Mutational analysis of a minibinder against a Rhodospirillales DNA replication protein

The target was a DNA replication protein from Rhodospirillales, or possibly one domain of it.

Target sequence: MDHFCPDGGRGLVRLYRRAAGRAGGGRHRRADPLCPRPLQEKRVLRTRGGRRRHLTGPRQIPIPFEHRPALQRDDYLVTPANAEAVAWIDRWPDWPGPLLAVWGPEGCGKSHLAQVFLARTDGRLLTMPDADVVEAGGAYVLEDLDRIPSLDEEALFHLFNALKSAEGRILVTARTAPARWSIALADLTSRLKGSPAVEITAPDDALLAALLVKHFSDRQLRVDAEVVAYMVPRMNRTFQAAADLVAAIDAEALARKRAVTVPLVRKVLEAE

Starting binder sequence: SRRRRRSLEGLRAFFEQERGAPRVLPQVAEAIRAAIRRSGAFTPEEERLLDEAMRGPPERAAAAVERLLR

The two are predicted to dock like this:
């Protein structure tokens, strides 16, 4: 007894899709939790309720020149900031070695992408390096590698080798590029430098402001520039946060029958 | 300059995604203008170029961004 299987072989992981359709008008339902299998489909903020505008659904942020990778279009928001990381995850298990590093600032969406990886691969989240858990072809995630206090470098090195021998794969996340990690063990440094490492960038202020205004406009909500200027420095700097905050503000404005103002937005930001 | 380039690449992708719209929404243009000004990463002439391009369709704004990226 004991182990909830995150790989999704058991019941809970069958909860995998938000409804794709909605009535038009601009009201939308929220993303469902991460689920595997048919589930390579998740993460798009779904529209729901009412009739749906064909061109303005939450899944309308395509990669400009490429067809969407094998991750589920409807459930995952692929953006310029994460496109390279998504491409590496789509290539799983075809990586040069067992480890992929995904790094970026807090709030950039690297944990969200790690959850997508777990769902796609039926993988396991690790809290510490542990070679003994490695199974043939297994997939794993170890988050915030560069913030683990007293990281056991020998355990990580052993984990790397065990994964290589078992043809397993691990996604590690970090705040900083691998070159900046304080690794004393030379053999581990060599392994990490030979591993693919990709940055997830955050949208900068201009892009974040544009995204917010676009999301408000898609919901037919009027918003003053002052409100957007208030939001940008006070929010998580991810594409998901922009969509989520606008949805929460829409719901709050409707519930209170009020315009979108700084005081209303402040209340929403404090509740998050 | 790295900040400037990242900003321009993000904006290029945004305007390319909006391709086909008759124009950049004025409130979007205002938000971008304000953020660009606050960033301090662009000269006044670059800001004016982008602002003027955003008065038209997204394709025109994308072309302006592309010129600044070269």
């Amino acid at each position: 007894m004991d182990h909830f299987c995150p790989d999704g072989g058991r019941g809970l992981v069958r909860l995998y899709r938000r409804a794709a359709g909605r009535a038009g008008g601009g009201r939308h339902r929220r993303a469902d939790p991460l689920c595997p299998r048919p589930l390579q489909e998740k993460r798009v903020l779904r529209t729901r309720g009412g009739r749906r505008r064909h061109l303005t659904g939450p899944r309308q942020i395509p990669i400009p020149f490429e067809h969407r990778p094998a991750l589920q279009r409807d459930d995952y928001l692929v953006t310029p900031a994460n496109a390279e990381a998504v491409a590496w995850i789509d290539r799983w298990p075809d990586w040069p070695g067992p480890l992929l590093a995904v790094w970026g600032p807090e709030g950039c969406g690297k944990s969200h992408l790690a959850q997508v990886f777990l769902a796609r691969t039926d993988g396991r989240l690790l809290t510490m390096p542990d070679a003994d858990v490695v199974e043939a072809g297994g997939a794993y995630v170890l988050e915030d590698l560069d913030r683990i206090p007293s990281l056991d470098e020998e355990a990580l090195f052993h984990l790397f080798n065990a994964l290589k021998s078992a043809e397993g794969r691990i996604l590690v996340t970090a705040r900083t590029a691998p070159a900046r990690w304080s690794i004393a063990l030379a053999d581990l440094t060599s392994r990490l430098k030979g591993s693919p490492a990709v940055e997830i960038t955050a949208p900068d202020d201009a892009l974040l402001a544009a995204l917010l205004v676009k999301h408000f406009s898609d919901r037919q909500l009027r918003v003053d520039a002052e409100v957007v200027a208030y939001m940008v420095p006070r929010m998580n700097r991810t594409f998901q946060a922009a969509a989520d905050l606008v949805a929460a503000i829409d719901a709050e404005a409707l519930a209170r029958k009020r315009a979108v103002t700084v005081p209303l937005v402040r209340k929403v930001l404090e509740a998050e | 300059s790295r900040r400037r380039r990242r900003s321009l690449e993000g904006l290029r992708a945004f305007f390319e995604q909006e391709r086909g719209a008759p124009r950049v929404l004025p409130q979007v243009a205002e938000a971008i203008r304000a953020a660009i000004r606050r960033s301090g990463a662009f000269t006044p002439e670059e800001e004016r170029l982008l602002d003027e391009a955003m008065r038209g369709p997204p394709e025109r704004a994308a072309a302006a961004v592309e010129r600044l990226l070269r």

All structures and effects reported here were computed, and none was measured experimentally.

(1) In the model, Ala35→Asp appeared to leave the binder much worse at binding the target. Ala35, in the binder's second helix, had rested against target Ala206, whereas the mutant could not be placed reliably. This close, nonpolar contact probably had little tolerance for a larger, charged group. The starting sequence remained the template.

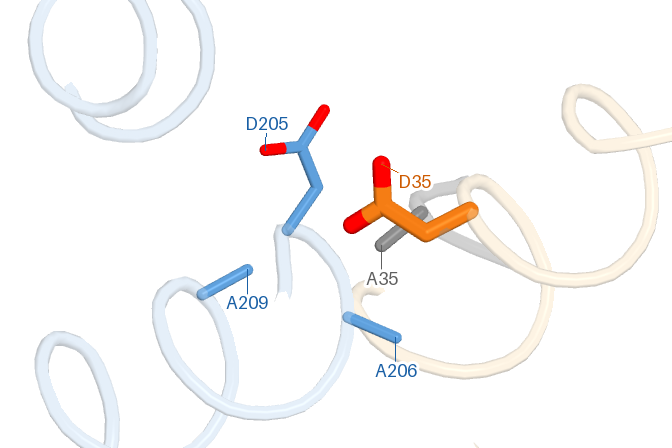
Ala35→Asp beside target Asp205, Ala206 and Ala209, with the old side chain gray, the new one orange and target residues blue. In every panel, a dashed line is a polar contact in that particular model; the discussion ignores those that don't recur across predictions.

(2) For the binder carrying Arg12→Ala, predicted association was favored over the template. Neither residue at this first-helix position touched the target consistently, so although the binder shifted, the contacts did not explain the gain. This design became the template.

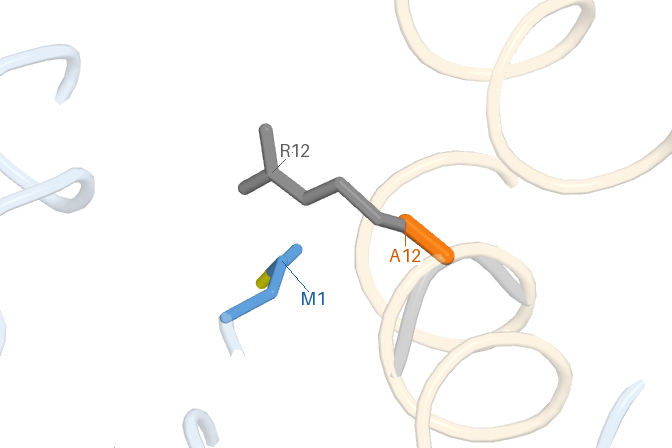
Arg12→Ala near target Met1, with the old binder overlaid on the new pose.

(3) When Glu18→Ile was modeled, the complex was strongly destabilized. Glu18, in the first helix, had lain against target Lys214 and formed a salt bridge with it. No dependable binding position emerged with isoleucine, which cannot pair with a charge, suggesting that the salt bridge helped to anchor the binder. The mutation was discarded.

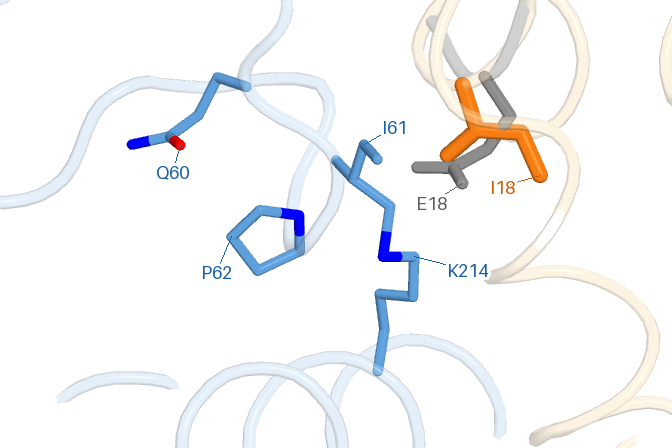
Glu18→Ile overlaid on the template's pose, with target Lys214, Gln60, Ile61 and Pro62.

(4) Introducing Leu25→Asn/Val28→Ile/Ala34→Val gave an improvement in predicted binding. In the loop after the first helix, Leu25 had only grazed target Lys214 and Ser217, whereas asparagine hydrogen-bonded to Ser217. Ile28 kept the valine's contacts with target Ala210, Val213 and Lys214, and position 34 made no stable contact before or after. The binder shifted, bringing its Arg6 against target Asp204. A polar side chain plausibly suited the serine better, although no mutation was tested alone. All three were carried forward.

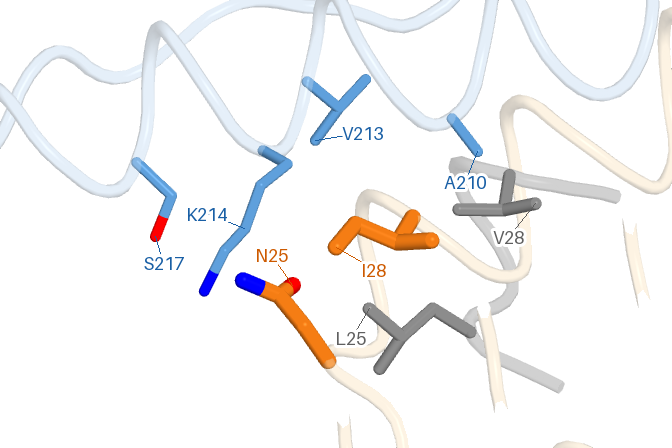
Val28→Ile and Leu25→Asn with target Ala210, Val213, Lys214 and Ser217.

(5) Arg2→Glu/Gln17→Leu/Ile32→Val/Asp51→Ala appeared to make the modeled binder better at binding the target. Gln17, in the first helix, had brushed target Leu77, while leucine made a hydrophobic contact with target Leu15. Val32 stayed against target Ala210, and positions 2 and 51 remained without lasting contacts. As the binder moved, its Arg6 exchanged target Asp204 for Thr201, and its Ala31 exchanged Ala209 for Val228. The leucine pairing may have contributed, but was not isolated. This design became the template.

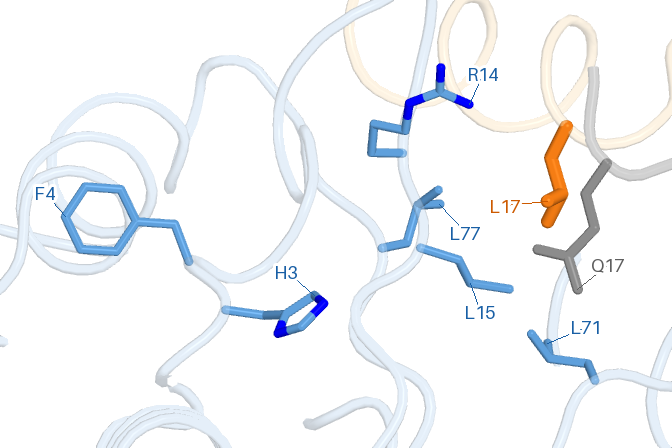
Gln17→Leu among target His3, Phe4, Arg14, Leu15, Leu71 and Leu77.

(6) With Glu2→Arg/Leu17→Gln/Ala64→Gln, predicted association was disfavored relative to the template. Position 17 lost its contact with target Leu15, and the neighboring binder Glu16 lost target Val13. Since positions 2 and 64 engaged the target in neither design, the loss of this nonpolar packing was the likeliest cause. The template was retained.

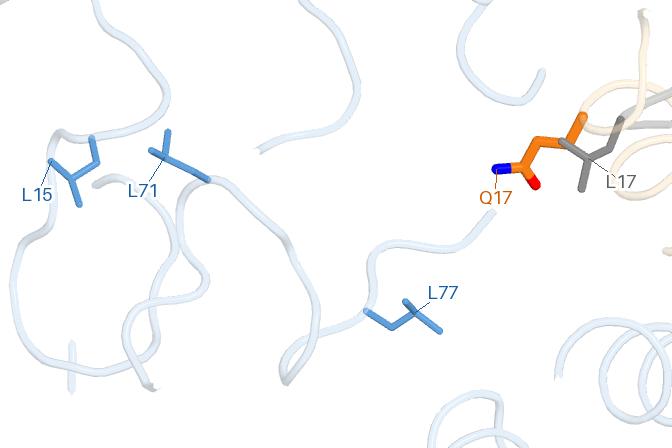
Leu17→Gln with target Leu15, Leu71 and Leu77.

(7) Modeling Leu11→Lys greatly destabilized the complex. Leu11, in the first helix, had packed against target Ala206, and the lysine mutant found no convincing arrangement on the target. As with Asp35, a charge beside this alanine was probably costly, and the mutation was not kept.

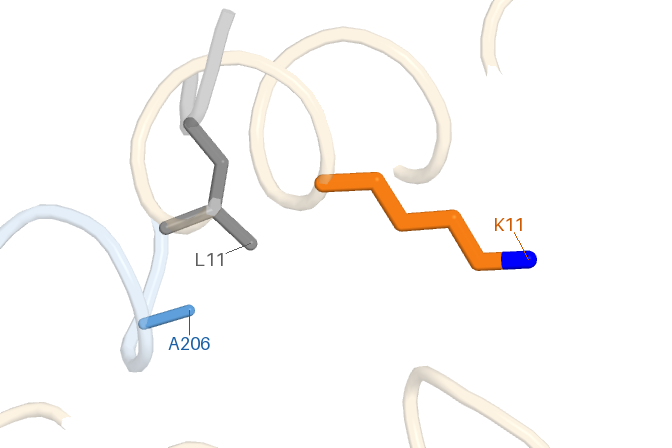
Leu11→Lys overlaid on the template's pose beside target Ala206.

(8) Glu9→Met/Gly20→Phe/Val34→Glu produced a steep decline in predicted binding. Binder Glu9 had lain against target Pro80, Gly20 had skirted Phe65 and Arg68, and Val34 had by now come lightly against Ala225 and Ala229. None of the replacements held a contact in the shifted complex, and binder Arg38 lost its hydrogen bond to the backbone of target Ala229. The larger hydrophobic side chains thus added no packing, although the harm could not be assigned to one mutation. The template was unchanged.

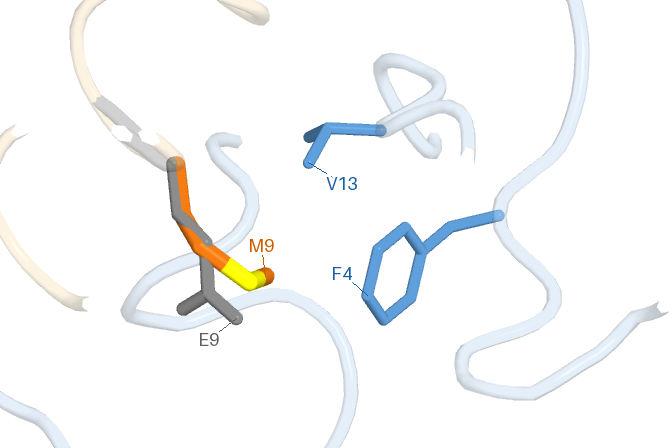
Glu9→Met near target Phe4 and Val13, with the old binder overlaid on the new pose.

(9) In the model, Arg6→Asn/Glu9→Leu/Leu17→Ile/Ala35→Gly left the binder far poorer at binding. Asn6 lost the arginine's hydrogen bond and packing with target Thr201, and Ile17 lost Leu15, although Leu9 preserved the contact with Pro80. Gly35, lacking a methyl group, scarcely reached target Ala206. The binder moved, its Leu11 and Glu30 leaving target Ala206 and Ala225, and its Ala31 returning from Val228 to Ala209. Losses across both helices probably combined, and the design was set aside.

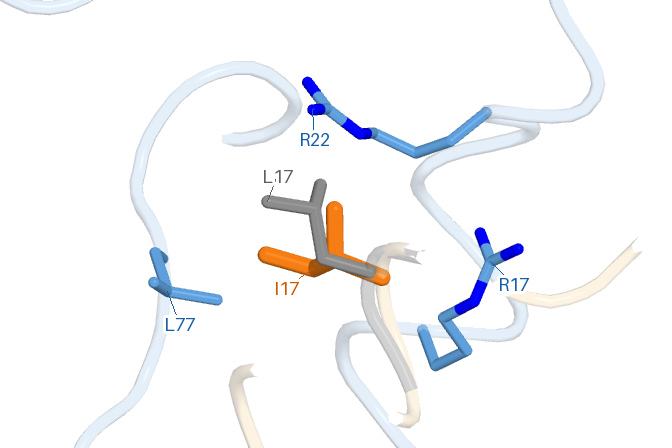
Leu17→Ile near target Arg17, Arg22 and Leu77, with the old binder overlaid on the new pose.

(10) For Leu17→Gln/Val32→Ile/Ala51→Asp/Ala64→Phe, computed association was heavily disfavored against the template. Gln17 packed against target Arg14 and Leu15 and hydrogen-bonded to the backbone from Arg14 to Tyr16. Ile32 still met target Ala210, and positions 51 and 64 stayed out of contact. In the altered pose, binder Ala13, Ala31 and Ile36 gained target Pro80, Ala209 and Ala206, respectively, while Arg6, Glu16 and Ala31 lost Thr201, Val13 and Val228. The new contacts apparently did not compensate, and the template stood.

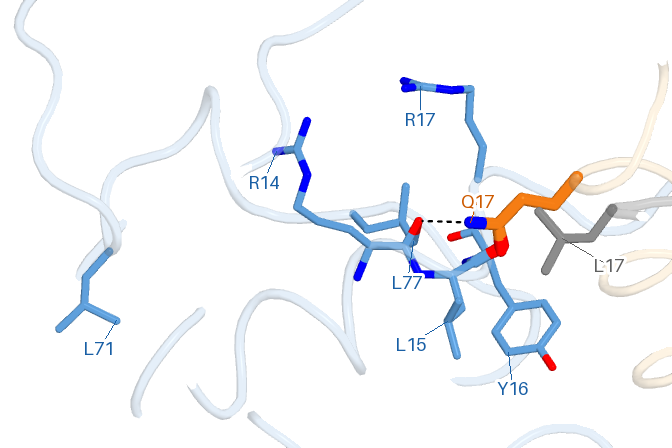
Leu17→Gln with target Arg14, Leu15, Tyr16, Arg17, Leu71 and Leu77.

(11) When Leu17→Gln/Gln27→Glu/Thr43→Ser was modeled, the complex was destabilized. Gln17 gave up target Leu15 for glancing contact with His3 and Phe4. Gln27, in the second helix, had packed against target Arg222 and hydrogen-bonded to the Val223 backbone, but glutamate only skimmed this region, perhaps because it cannot donate a hydrogen bond. Loop position 43 had no persistent partner either way. The binder shifted, its Glu9 and Glu16 losing target Pro80 and Val13. None of the mutations was kept.

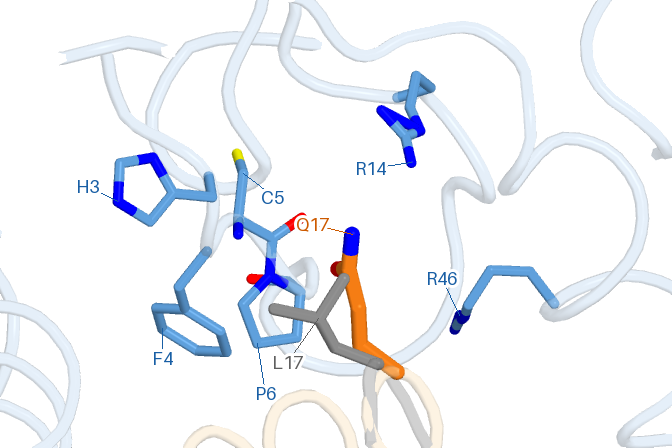
Leu17→Gln near target His3, Phe4 and Arg14, with the old binder overlaid on the new pose.

(12) Introducing Ser7→Arg/Glu9→Arg/Phe14→Ile/Asn25→Met brought a large fall in predicted binding, and the binder could no longer be positioned reliably. The original residues had supplied hydrogen bonds to target Asp204 (Ser7) and Ser217 (Asn25), contact with Pro80 (Glu9), and broad packing against Leu207, Ala210, Leu211 and Lys214 (Phe14). Isoleucine may have underfilled that largely hydrophobic site, but any of the mutations could have contributed. The template was retained.

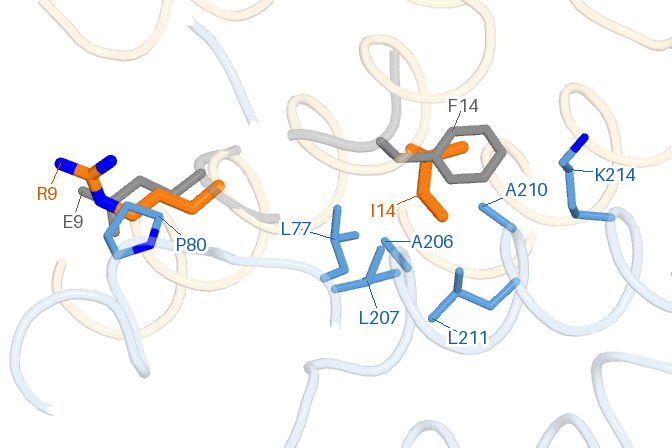
Phe14→Ile and Glu9→Arg overlaid on the template's pose, with target Pro80, Leu207, Ala210, Leu211 and Lys214.

(13) Ser7→Asn/Glu9→Met/Gly20→Trp/Gln27→Lys appeared to leave the modeled binder much less able to bind, with no trustworthy placement. The mutations replaced the binder's hydrogen-bond partners for target Asp204 and Val223, along with its contact at Pro80. Lys27 may also have been repelled by target Arg222, and tryptophan may have crowded the loop near Phe65 and Arg68. These effects could not be separated, and the design was dropped.

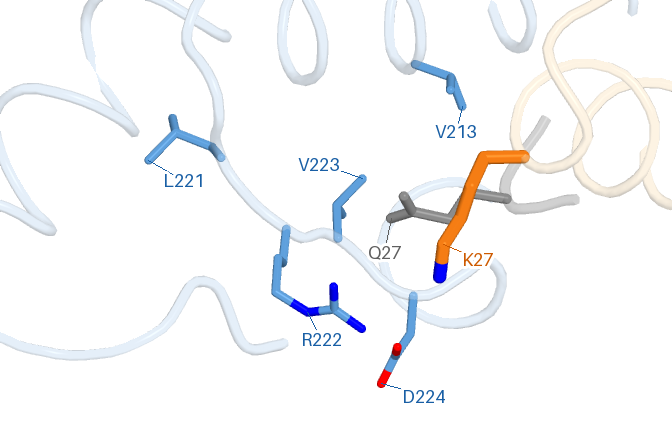
Gln27→Lys with target Val213, Leu221, Arg222, Val223 and Asp224.

(14) For the binder carrying Arg6→Pro/Leu11→Met/Phe14→Trp/Arg38→Glu, predicted association was far less favorable than for the template, and its position was unresolved. Arg6 and Arg38 had hydrogen-bonded to target Thr201 and the Ala229 backbone, while Leu11 and Phe14 had covered the surface from Ala206 to Lys214. Proline can disrupt a helix, glutamate reversed a charge, and the hydrophobic replacements may have fitted poorly, so no single cause could be identified. The template was kept.

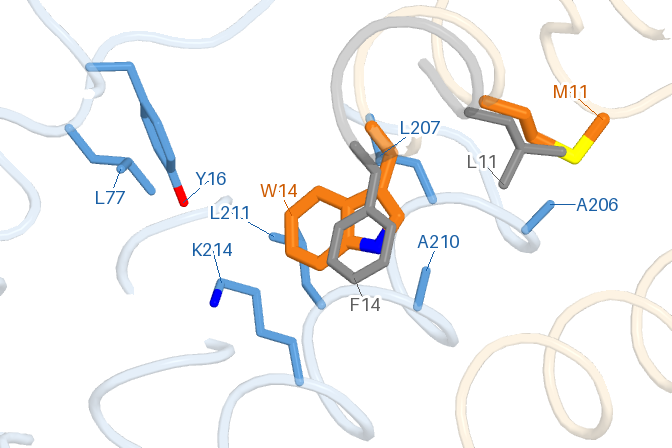
Phe14→Trp and Leu11→Met with target Ala206, Leu207, Ala210, Leu211 and Lys214.

(15) Modeling Ser7→Ala/Leu17→Met/Thr43→Ser/Glu47→Gln destabilized the complex. Without the serine hydroxyl, the hydrogen bond to target Asp204 gave way to a marginal contact. Met17 did not hold target Leu15, suggesting that hydrophobicity alone was insufficient there. Positions 43 and 47 had no regular partners in either design. The binder shifted, and its Glu9, Glu16 and Glu30 lost target Pro80, Val13 and Ala225. These mutations were not adopted.

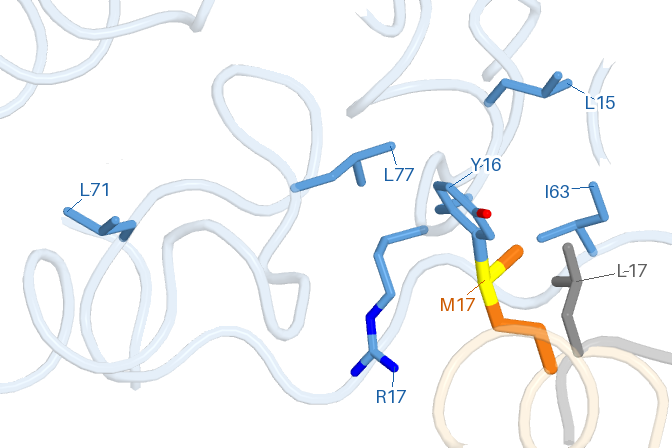
Leu17→Met with target Leu15, Tyr16, Arg17, Ile63, Leu71 and Leu77.

The best binder overall was design 5, which carried Arg2→Glu/Arg12→Ala/Gln17→Leu/Leu25→Asn/Val28→Ile/Ile32→Val/Ala34→Val/Asp51→Ala. It was predicted to bind far better than the starting design, and its interface was modeled with confidence.

Final binder sequence: SERRRRSLEGLAAFFELERGAPRVNPQIAEAVRVAIRRSGAFTPEEERLLAEAMRGPPERAAAAVERLLR

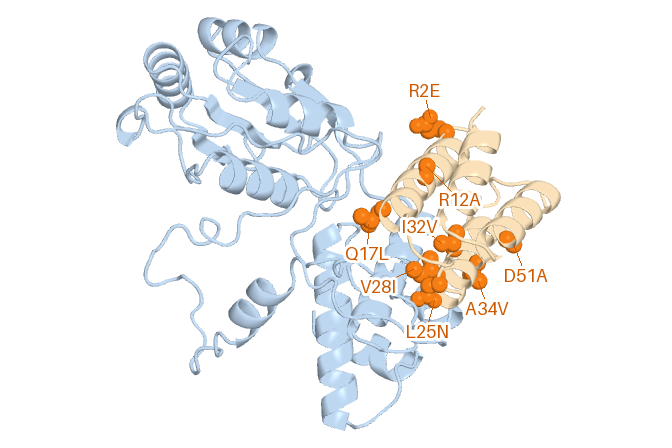
The whole final complex, with the target pale blue, the binder pale orange and side chains that differ from the start as orange spheres.

Taken together, the predictions favored a nonpolar core against the target helix spanning Ala206 to Lys214, formed by binder Leu11, Phe14, Ile28, Val32 and a small alanine at position 35. Around it they favored an acidic residue at binder position 18 to pair with target Lys214, and hydrogen bonds from binder Ser7 to Asp204, Asn25 to Ser217, Gln27 to the Val223 backbone, Arg6 to Thr201 and Arg38 to the Ala229 backbone. Leucine against target Leu15 was the preferred residue at position 17, as every design that replaced it fared worse, though always with other mutations present.

The clearest changes to avoid, each modeled alone, were a charge at binder position 11 or 35, beside target Ala206, and loss of the glutamate at position 18. Evidence against resizing Phe14, enlarging Gly20, replacing Glu9 or exchanging the hydrogen-bonding residues came only from combined mutations and was less certain.